Researcher: The target is a metal-sensing transcriptional repressor from Alphaproteobacteria, or possibly one domain of it: MDNGELADRFRRIEQQIGEIRERVQSGHSKADILVAVHAAREVLALFGSDVIGDGITEELATTAASEDPNTRSQRLEALLDLLPYVAF

The starting binder is a nanobody: QVKLQQSGGGLVQPGGSLRLSCAASESIFRIPMMGWYRQAPGNQRELVATILSNGGLIYADSVKGRFTISRDNAKNTVYLQMNNLEPGDTAVYYCNLKIVFAGGLVLDYWGQGTQVTVSS

Here is the predicted structure of the unmutated complex.
């Protein structure tokens, strides 16, 4: 993820936080505020999943290019350690 | 480009029932949040009910126990069953579909609005 993409992702996250703030400040119902909170949670979760996915893709590409079997095994084990975080 | 087509609504006496429908024009790859908002003249648009992307249900306090939201994923359609209607439920009802796309872009789609009038 390059700096331009990263800036766009944070801008979009901040926009969703702003939606929550605006609803609170404008006196919206608890229900409407919680809808905005859920949308923000989804955007954050998607960002987290993309970070993990980019890391997995990078490690797979580096592992496939490696000629050293021990390095391949170590990188694959590192990828497996990320799996619990993909489901969050 | 998603378009929402609403149907249902109309005039009903207090205590009556209505069912609103909202169909999306195309299948949605990501599971959306789908729901209903309403707006009476001179008021802000307010949430009525929403089905969250994880299947959770949110209702406004004023409609709990009287309204039921449901979804038919095969038809890309959300429904609002409104029972025991009151004059305070009189409003234009808008369907909303909110999608989180890849890259974290959040887009809202709105239906055309459907008038519901509860009058004795």
């Amino acid at each position: 993820m390059d700096n331009g993409e990263l800036a766009d992702r944070f801008r979009r996250i901040e926009q969703q936080i702003g939606e929550i703030r605006e609803r609170v400040q404008s006196g919206h119902s608890k229900a409407d505020i919680l809808v905005a909170v859920h949308a923000a949670r989804e955007v954050l979760a998607l960002f987290g999943s993309d970070v993990i996915g980019d890391g997995i893709t990078e490690e797979l590409a580096t592992t496939a290019a490696s000629e050293d079997p021990n390095t391949r095994s170590q990188r694959l084990e590192a990828l497996l350690d990320l799996l619990p975080y993909v489901a969050f | 480009q998603v378009k929402l087509q609403q149907s249902g609504g109309g005039l009903v006496q207090p205590g009556g029932s209505l069912r609103l429908s909202c169909a999306a024009s195309e299948s949605i790859f990501r599971i959306p949040m789908m729901g209903w908002y309403r707006q009476a003249p001179g008021n802000q648009r307010e949430l009525v009910a929403t089905i969250l992307s994880n299947g959770g249900l949110i209702y406004a306090d004023s409609v709990k126990g009287r309204f039921t939201i449901s979804r038919d994923n095969a038809k890309n359609t959300v429904y609002l069953q409104m029972n025991n209607l009151e004059p305070g439920d009189t409003a234009v009802y808008y369907c909303n579909l909110k999608i989180v796309f890849a890259g974290g872009l959040v887009l809202d789609y709105w239906g055309q609005g459907t008038q519901v009038t509860v009058s004795s």

Where do they meet?

Modeller: On a helical surface. Numbering each chain sequentially, the binder's CDR1 and CDR2 loops gather around target His38, its framework covers Ala31 and Asp32, and CDR3 reaches Arg9, Arg12, Gln16, Glu42 and Val43. Every structure and outcome here is a prediction, with no binding measurements behind it.

Researcher: What does lysine in place of the binder's Val106 do?

Modeller: Computed binding goes down sharply. This CDR3 valine rests against target Gln16, whereas the lysine design has no reliable placement. A long, charged side chain may be a poor substitute for a compact nonpolar one here. The starting design remains the baseline.

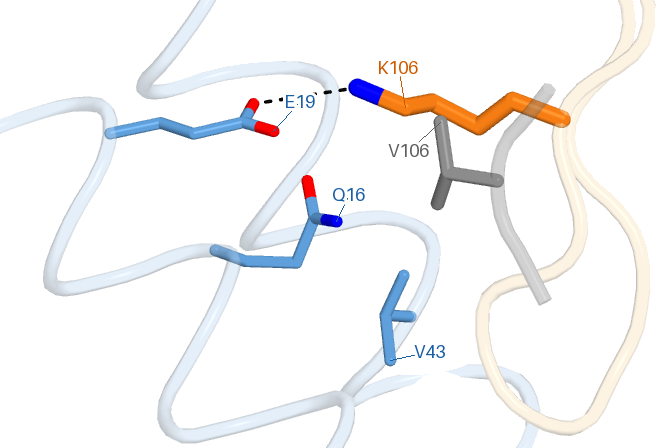
Lysine in place of Val106 near target Gln16, Glu19 and Val43, with the old side chain gray, the new one orange and target residues blue. Each close-up shows one of several predicted models, with close polar atoms joined by dashes; the discussion ignores those that don't recur across predictions.

Researcher: What about asparagine in place of Met33, with arginine in place of Ala102?

Modeller: The pair ranks better and becomes the baseline. In CDR1, Met33 lies against target Val35 and His38, while asparagine's amide hydrogen-bonds to His38 and Glu42. In CDR3, Ala102 grazes Arg12 and Leu46, and arginine finds no lasting partner. Binder Arg30 and Tyr37 also gain packing against target Leu46 and Asp32, respectively. The hydrogen bonds may help, but neither replacement can be credited alone.

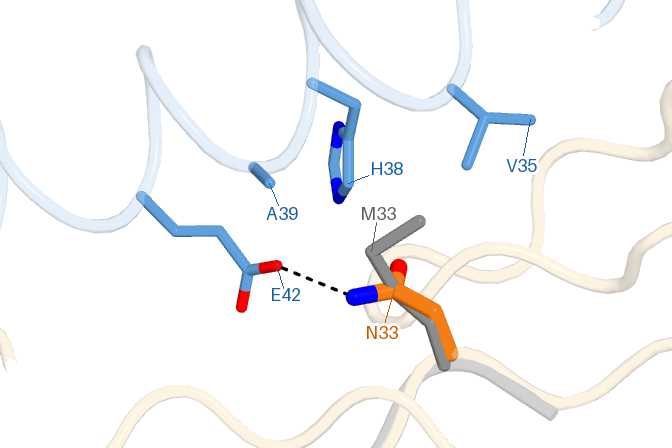
Asparagine in place of Met33, with target Val35, His38, Ala39 and Glu42.

Researcher: And glutamine in place of Lys98, with methionine in place of Gly104?

Modeller: That design comes out far behind in the prediction and is set aside. Both positions are in CDR3: Lys98 sits near the like-charged target Arg23, and Gly104 skims Arg9, Arg12 and Val43. Removing a repulsion sounds useful, but no dependable complex emerges, and either replacement could be responsible.

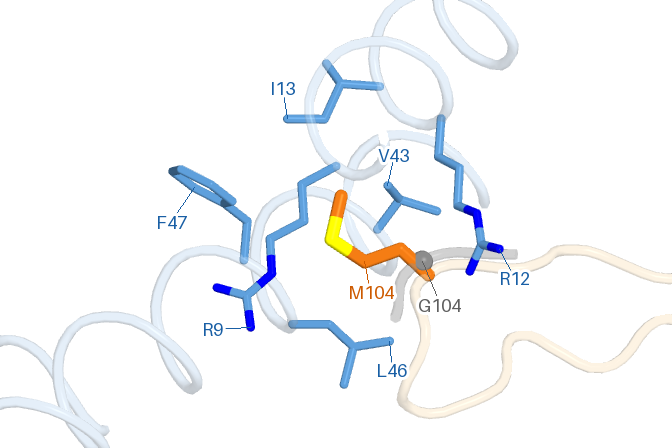
Methionine in place of Gly104, with target Arg9, Arg12, Ile13, Val43, Leu46 and Phe47.

Researcher: How about isoleucine in place of Pro32, with aspartate in place of Gly103?

Modeller: Predicted affinity increases, and both join the baseline. Pro32 in CDR1 has no consistent contact, whereas isoleucine fits against target Ala39 and Glu42 and makes a backbone hydrogen bond to His38. Unlike proline, it has a backbone NH to offer. Gly103 hydrogen-bonds through its backbone to Arg9 and Arg12; aspartate brings a negative charge and forms a salt bridge with Arg12. Together these appear to outweigh losing binder Asn33's hydrogen bonds and Tyr37's packing.

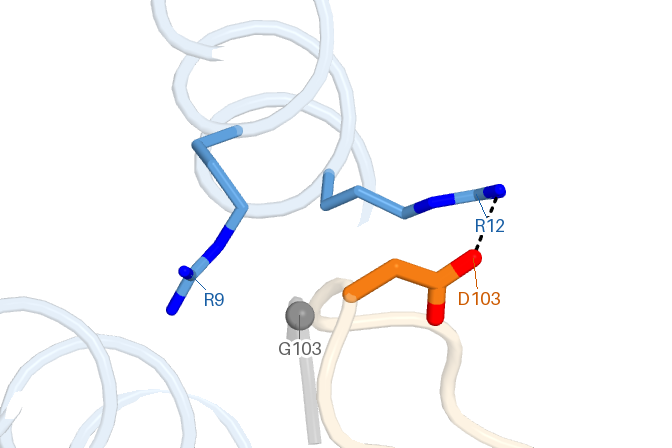
Aspartate in place of Gly103, with target Arg9 and Arg12.

Researcher: What follows from glycine in place of Leu52, with asparagine in place of Leu105?

Modeller: It ranks worse, so both leucines stay. Leu52 in CDR2 presses against target His38, which glycine hardly reaches, although binder Ile32 now leans on that ring. In CDR3, Asn105 keeps leucine's contact with Arg12 and adds a hydrogen bond. Lost nonpolar surface at either position could explain the decline.

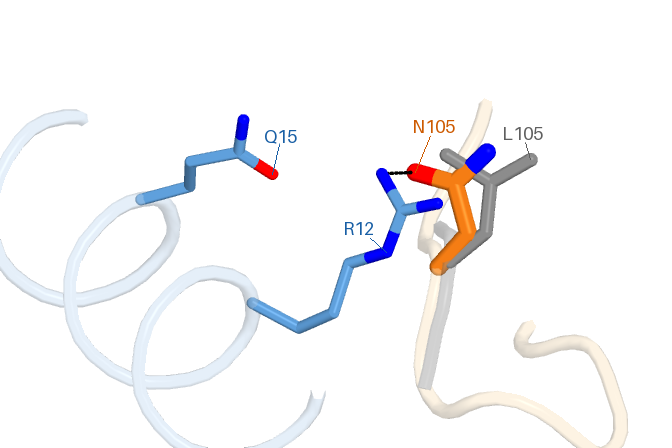
Asparagine in place of Leu105, with target Arg12 and Gln15.

Researcher: And aspartate in place of Asn33, with glutamate in place of Gly104?

Modeller: Predicted affinity decreases steeply, leaving the baseline unchanged. By now Asn33 only brushes target Val35, while Gly104 lies lightly against Arg9, Arg12, Val43 and Leu46. The new design has no trustworthy arrangement to inspect. An acid at 33 might be repelled by target Glu42, or glutamate might not fit at 104 despite the nearby arginines.

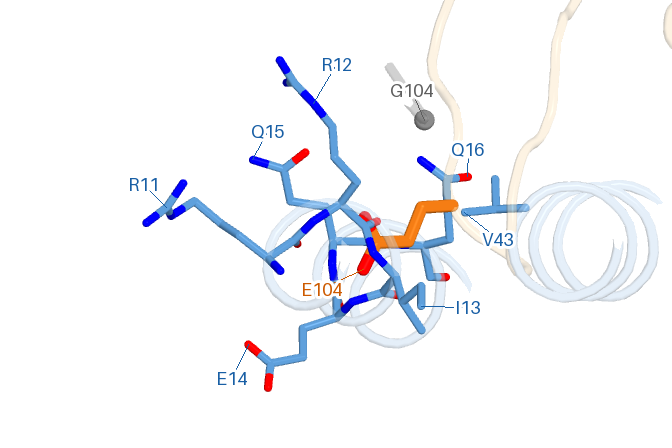
Glutamate in place of Gly104, overlaid on the earlier design's pose, with target Arg11 through Gln16 and Val43.

Researcher: What about histidine in place of Leu52, with asparagine in place of Ser53?

Modeller: This ranks far worse and is dropped. In the baseline, Leu52 supports target His38 while Ser53 hydrogen-bonds to His38 and Glu42. With both replaced, the binder's position becomes uncertain. The new side chains can form hydrogen bonds too, but perhaps lack the geometry this patch needs.

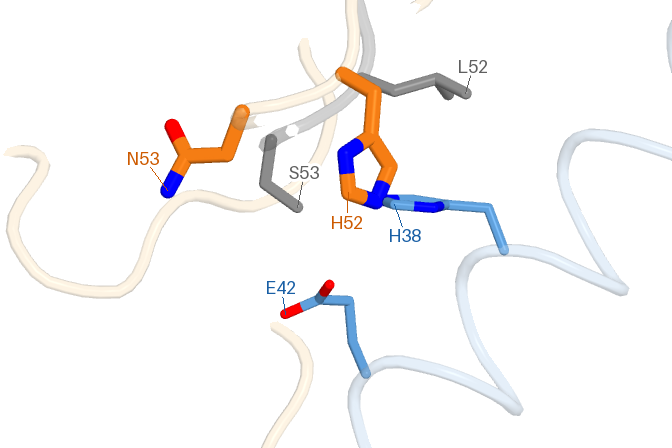
Histidine in place of Leu52 and asparagine in place of Ser53, overlaid on the earlier design's pose, with target His38 and Glu42.

Researcher: What does glutamine in place of Asn54 do?

Modeller: Computed binding holds about level, and Asn54 stays. Asparagine touches target His38 from CDR2, while the longer glutamine merely grazes Glu42. That suggests this particular His38 contact contributes little.

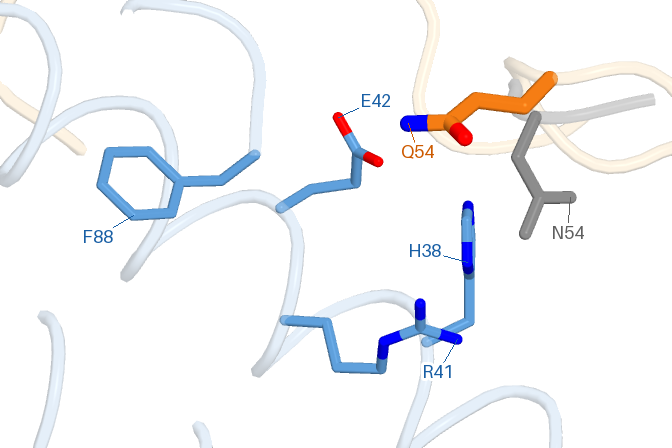
Glutamine in place of Asn54, with target His38, Arg41, Glu42 and Phe88.

Researcher: And methionine in place of Leu105?

Modeller: It ranks about the same, so the baseline keeps leucine. Both lie against target Arg12. Arginine has a hydrocarbon stem beneath its charged tip, which either nonpolar side chain can plausibly cover.

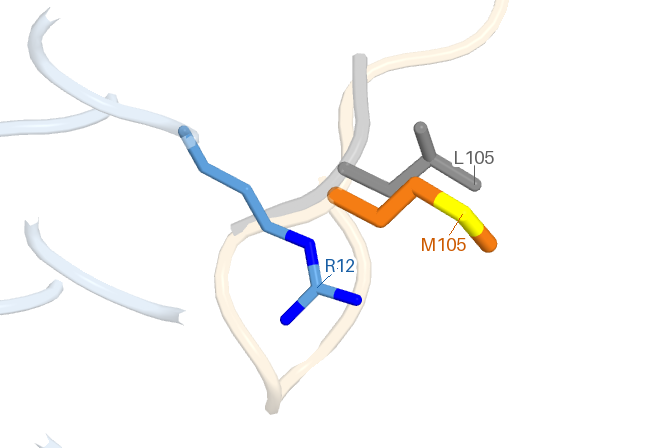
Methionine in place of Leu105, with target Arg12.

Researcher: How about tyrosine in place of Asp103, with arginine in place of Gly104?

Modeller: Computed binding goes down a long way, and neither is kept. Tyrosine gives up the salt bridge with target Arg12 for glancing contact with Leu46 and Asp50. Arg104 makes a backbone hydrogen bond to Arg12 but brings positive charge close to Arg9. Binder Asn54 and Leu105 lose their packing, while framework Tyr37 and Gln44 and CDR2 Thr50 gain contacts. The charge mismatch is a likely contributor.

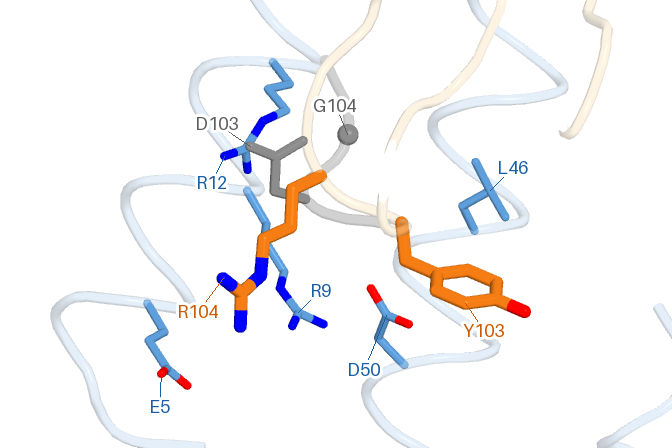
Tyrosine in place of Asp103 and arginine in place of Gly104, with target Glu5, Arg9, Arg12, Leu46 and Asp50.

Researcher: What happens with leucine in place of Val100?

Modeller: Leucine comes out ahead in the prediction and enters the baseline. At this stage the CDR3 valine only just reaches target Val43 and Leu46. Leucine, one carbon longer, settles against both and against Glu42, apparently filling a gap over a largely nonpolar patch.

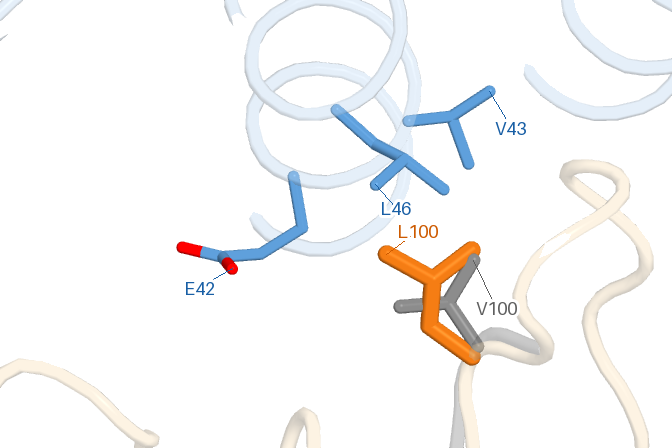
Leucine in place of Val100, with target Glu42, Val43 and Leu46.

Researcher: And glutamate in place of Phe101?

Modeller: Predicted affinity increases, making this the baseline. Either side chain at this CDR3 position only brushes target Leu46, and a salt bridge between binder Arg30 and target Glu42 disappears. The contacts do not explain the gain.

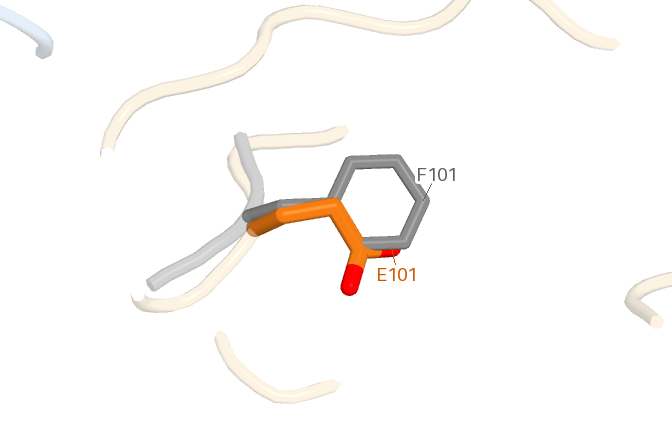
Glutamate in place of Phe101, with no target residue close enough to draw.

Researcher: What about isoleucine in place of Gly104?

Modeller: It falls far behind in the prediction, so glycine stays. Isoleucine turns glycine's light touch into close contact with target Arg9, Arg12, Ile13, Val43, Leu46 and Phe47. More contact evidently need not help. The loop may depend on glycine's backbone freedom, or on its close approach to the helices.

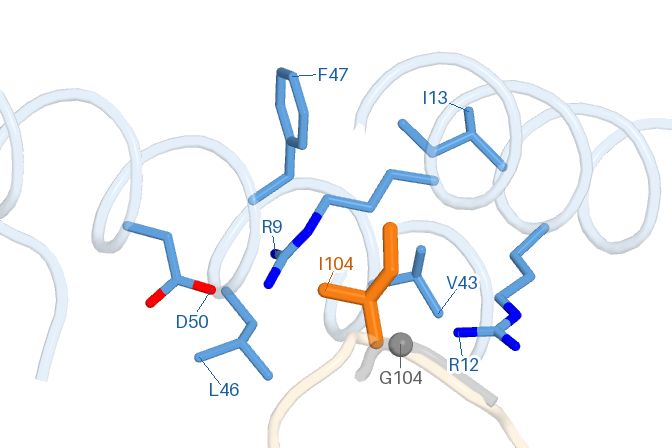
Isoleucine in place of Gly104, with target Arg9, Arg12, Ile13, Val43, Leu46, Phe47 and Asp50.

Researcher: And phenylalanine in place of Leu52, with threonine in place of Leu100?

Modeller: Computed binding goes down, and the baseline stands. Phe52 touches target Val35 as well as His38, but binder Ile32 and Ser53 lose their hydrogen bonds to His38, and Asn54 loses its packing there. Shorter, more polar Thr100 scarcely reaches Val43 and Leu46. The ring may displace its neighbours while threonine reopens the gap.

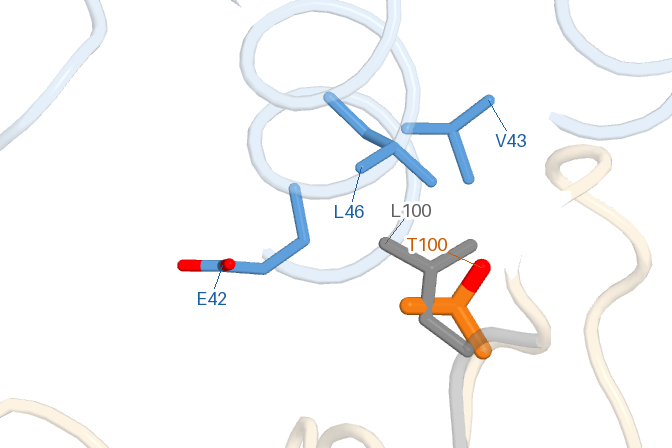
Threonine in place of Leu100, with target Glu42, Val43 and Leu46.

Researcher: What does phenylalanine in place of Gly104 do?

Modeller: It ranks worse and is not adopted. Where glycine makes little contact, the ring meets target Arg9, Arg12, Val43, Leu46, Phe47 and Asp50. Binder Arg30 also regains its bridge to Glu42 and touches Leu46. The setback is smaller than with isoleucine, so bulk alone cannot explain it; branching next to the backbone may be especially awkward here.

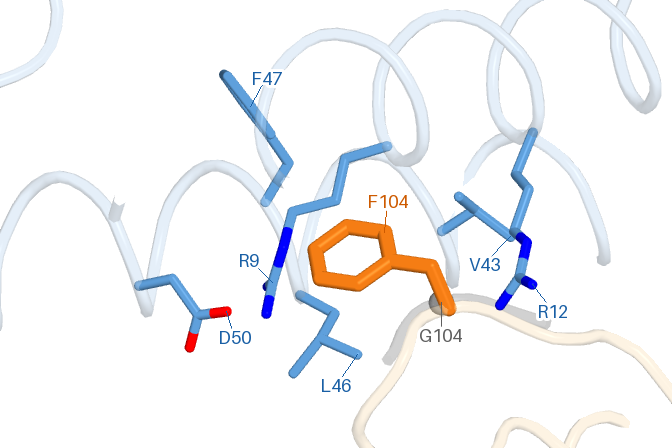
Phenylalanine in place of Gly104, with target Arg9, Arg12, Val43, Leu46, Phe47 and Asp50.

Researcher: How about tyrosine in place of Ser53, with isoleucine in place of Leu105?

Modeller: Predicted affinity decreases, so neither is carried forward. Tyrosine trades serine's hydrogen bonds to target His38 and Glu42 for faint contact, its hydroxyl probably sitting too far out. Ile105 still lies against Arg12, but binder Asp103 loses its salt bridge there, and Asn54 comes away from His38. Either replacement could contribute.

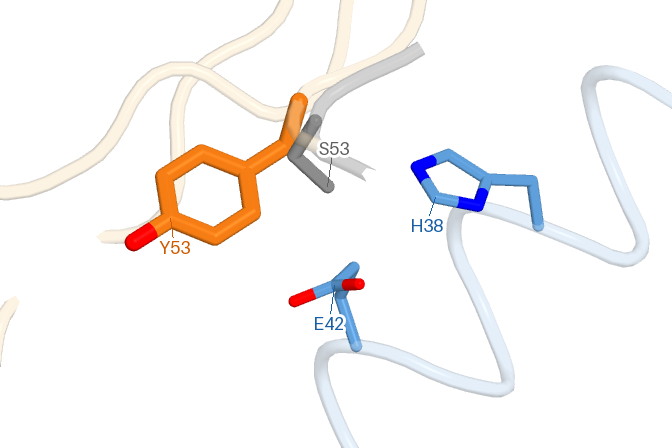
Tyrosine in place of Ser53, with target His38 and Glu42.

Researcher: Which design leads overall?

Modeller: The one carrying Ile32, Asn33, Leu100, Glu101, Arg102 and Asp103: QVKLQQSGGGLVQPGGSLRLSCAASESIFRIINMGWYRQAPGNQRELVATILSNGGLIYADSVKGRFTISRDNAKNTVYLQMNNLEPGDTAVYYCNLKILERDGLVLDYWGQGTQVTVSS

It ranks far better than the start, with a confidently predicted interface. Here binder Arg102 forms a salt bridge with target Asp50, and binder Phe29 rests on Leu46.

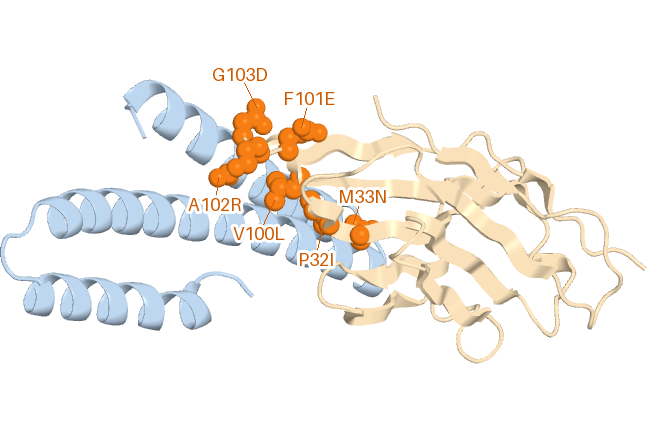
The whole final complex, target pale blue and binder pale orange, with side chains that differ from the start as orange spheres.

Researcher: So what does this target want from a binder?

Modeller: Around target His38 and Glu42, the predictions favor nonpolar Ile32 and Leu52 beside the small hydrogen-bonding Ser53. At Arg12 they favor an acid at binder position 103, with leucine or methionine at 105. The evidence for 32, 52, 53 and 103 comes only from paired replacements. Single replacements support leucine at 100 to reach target Val43 and Leu46, glycine at 104 and, for unclear reasons, glutamate over phenylalanine at 101. The predictions argue against lysine at 106, against filling the space at 104 and, more tentatively, against disturbing the contacts around His38 or placing positive charge beside Arg9.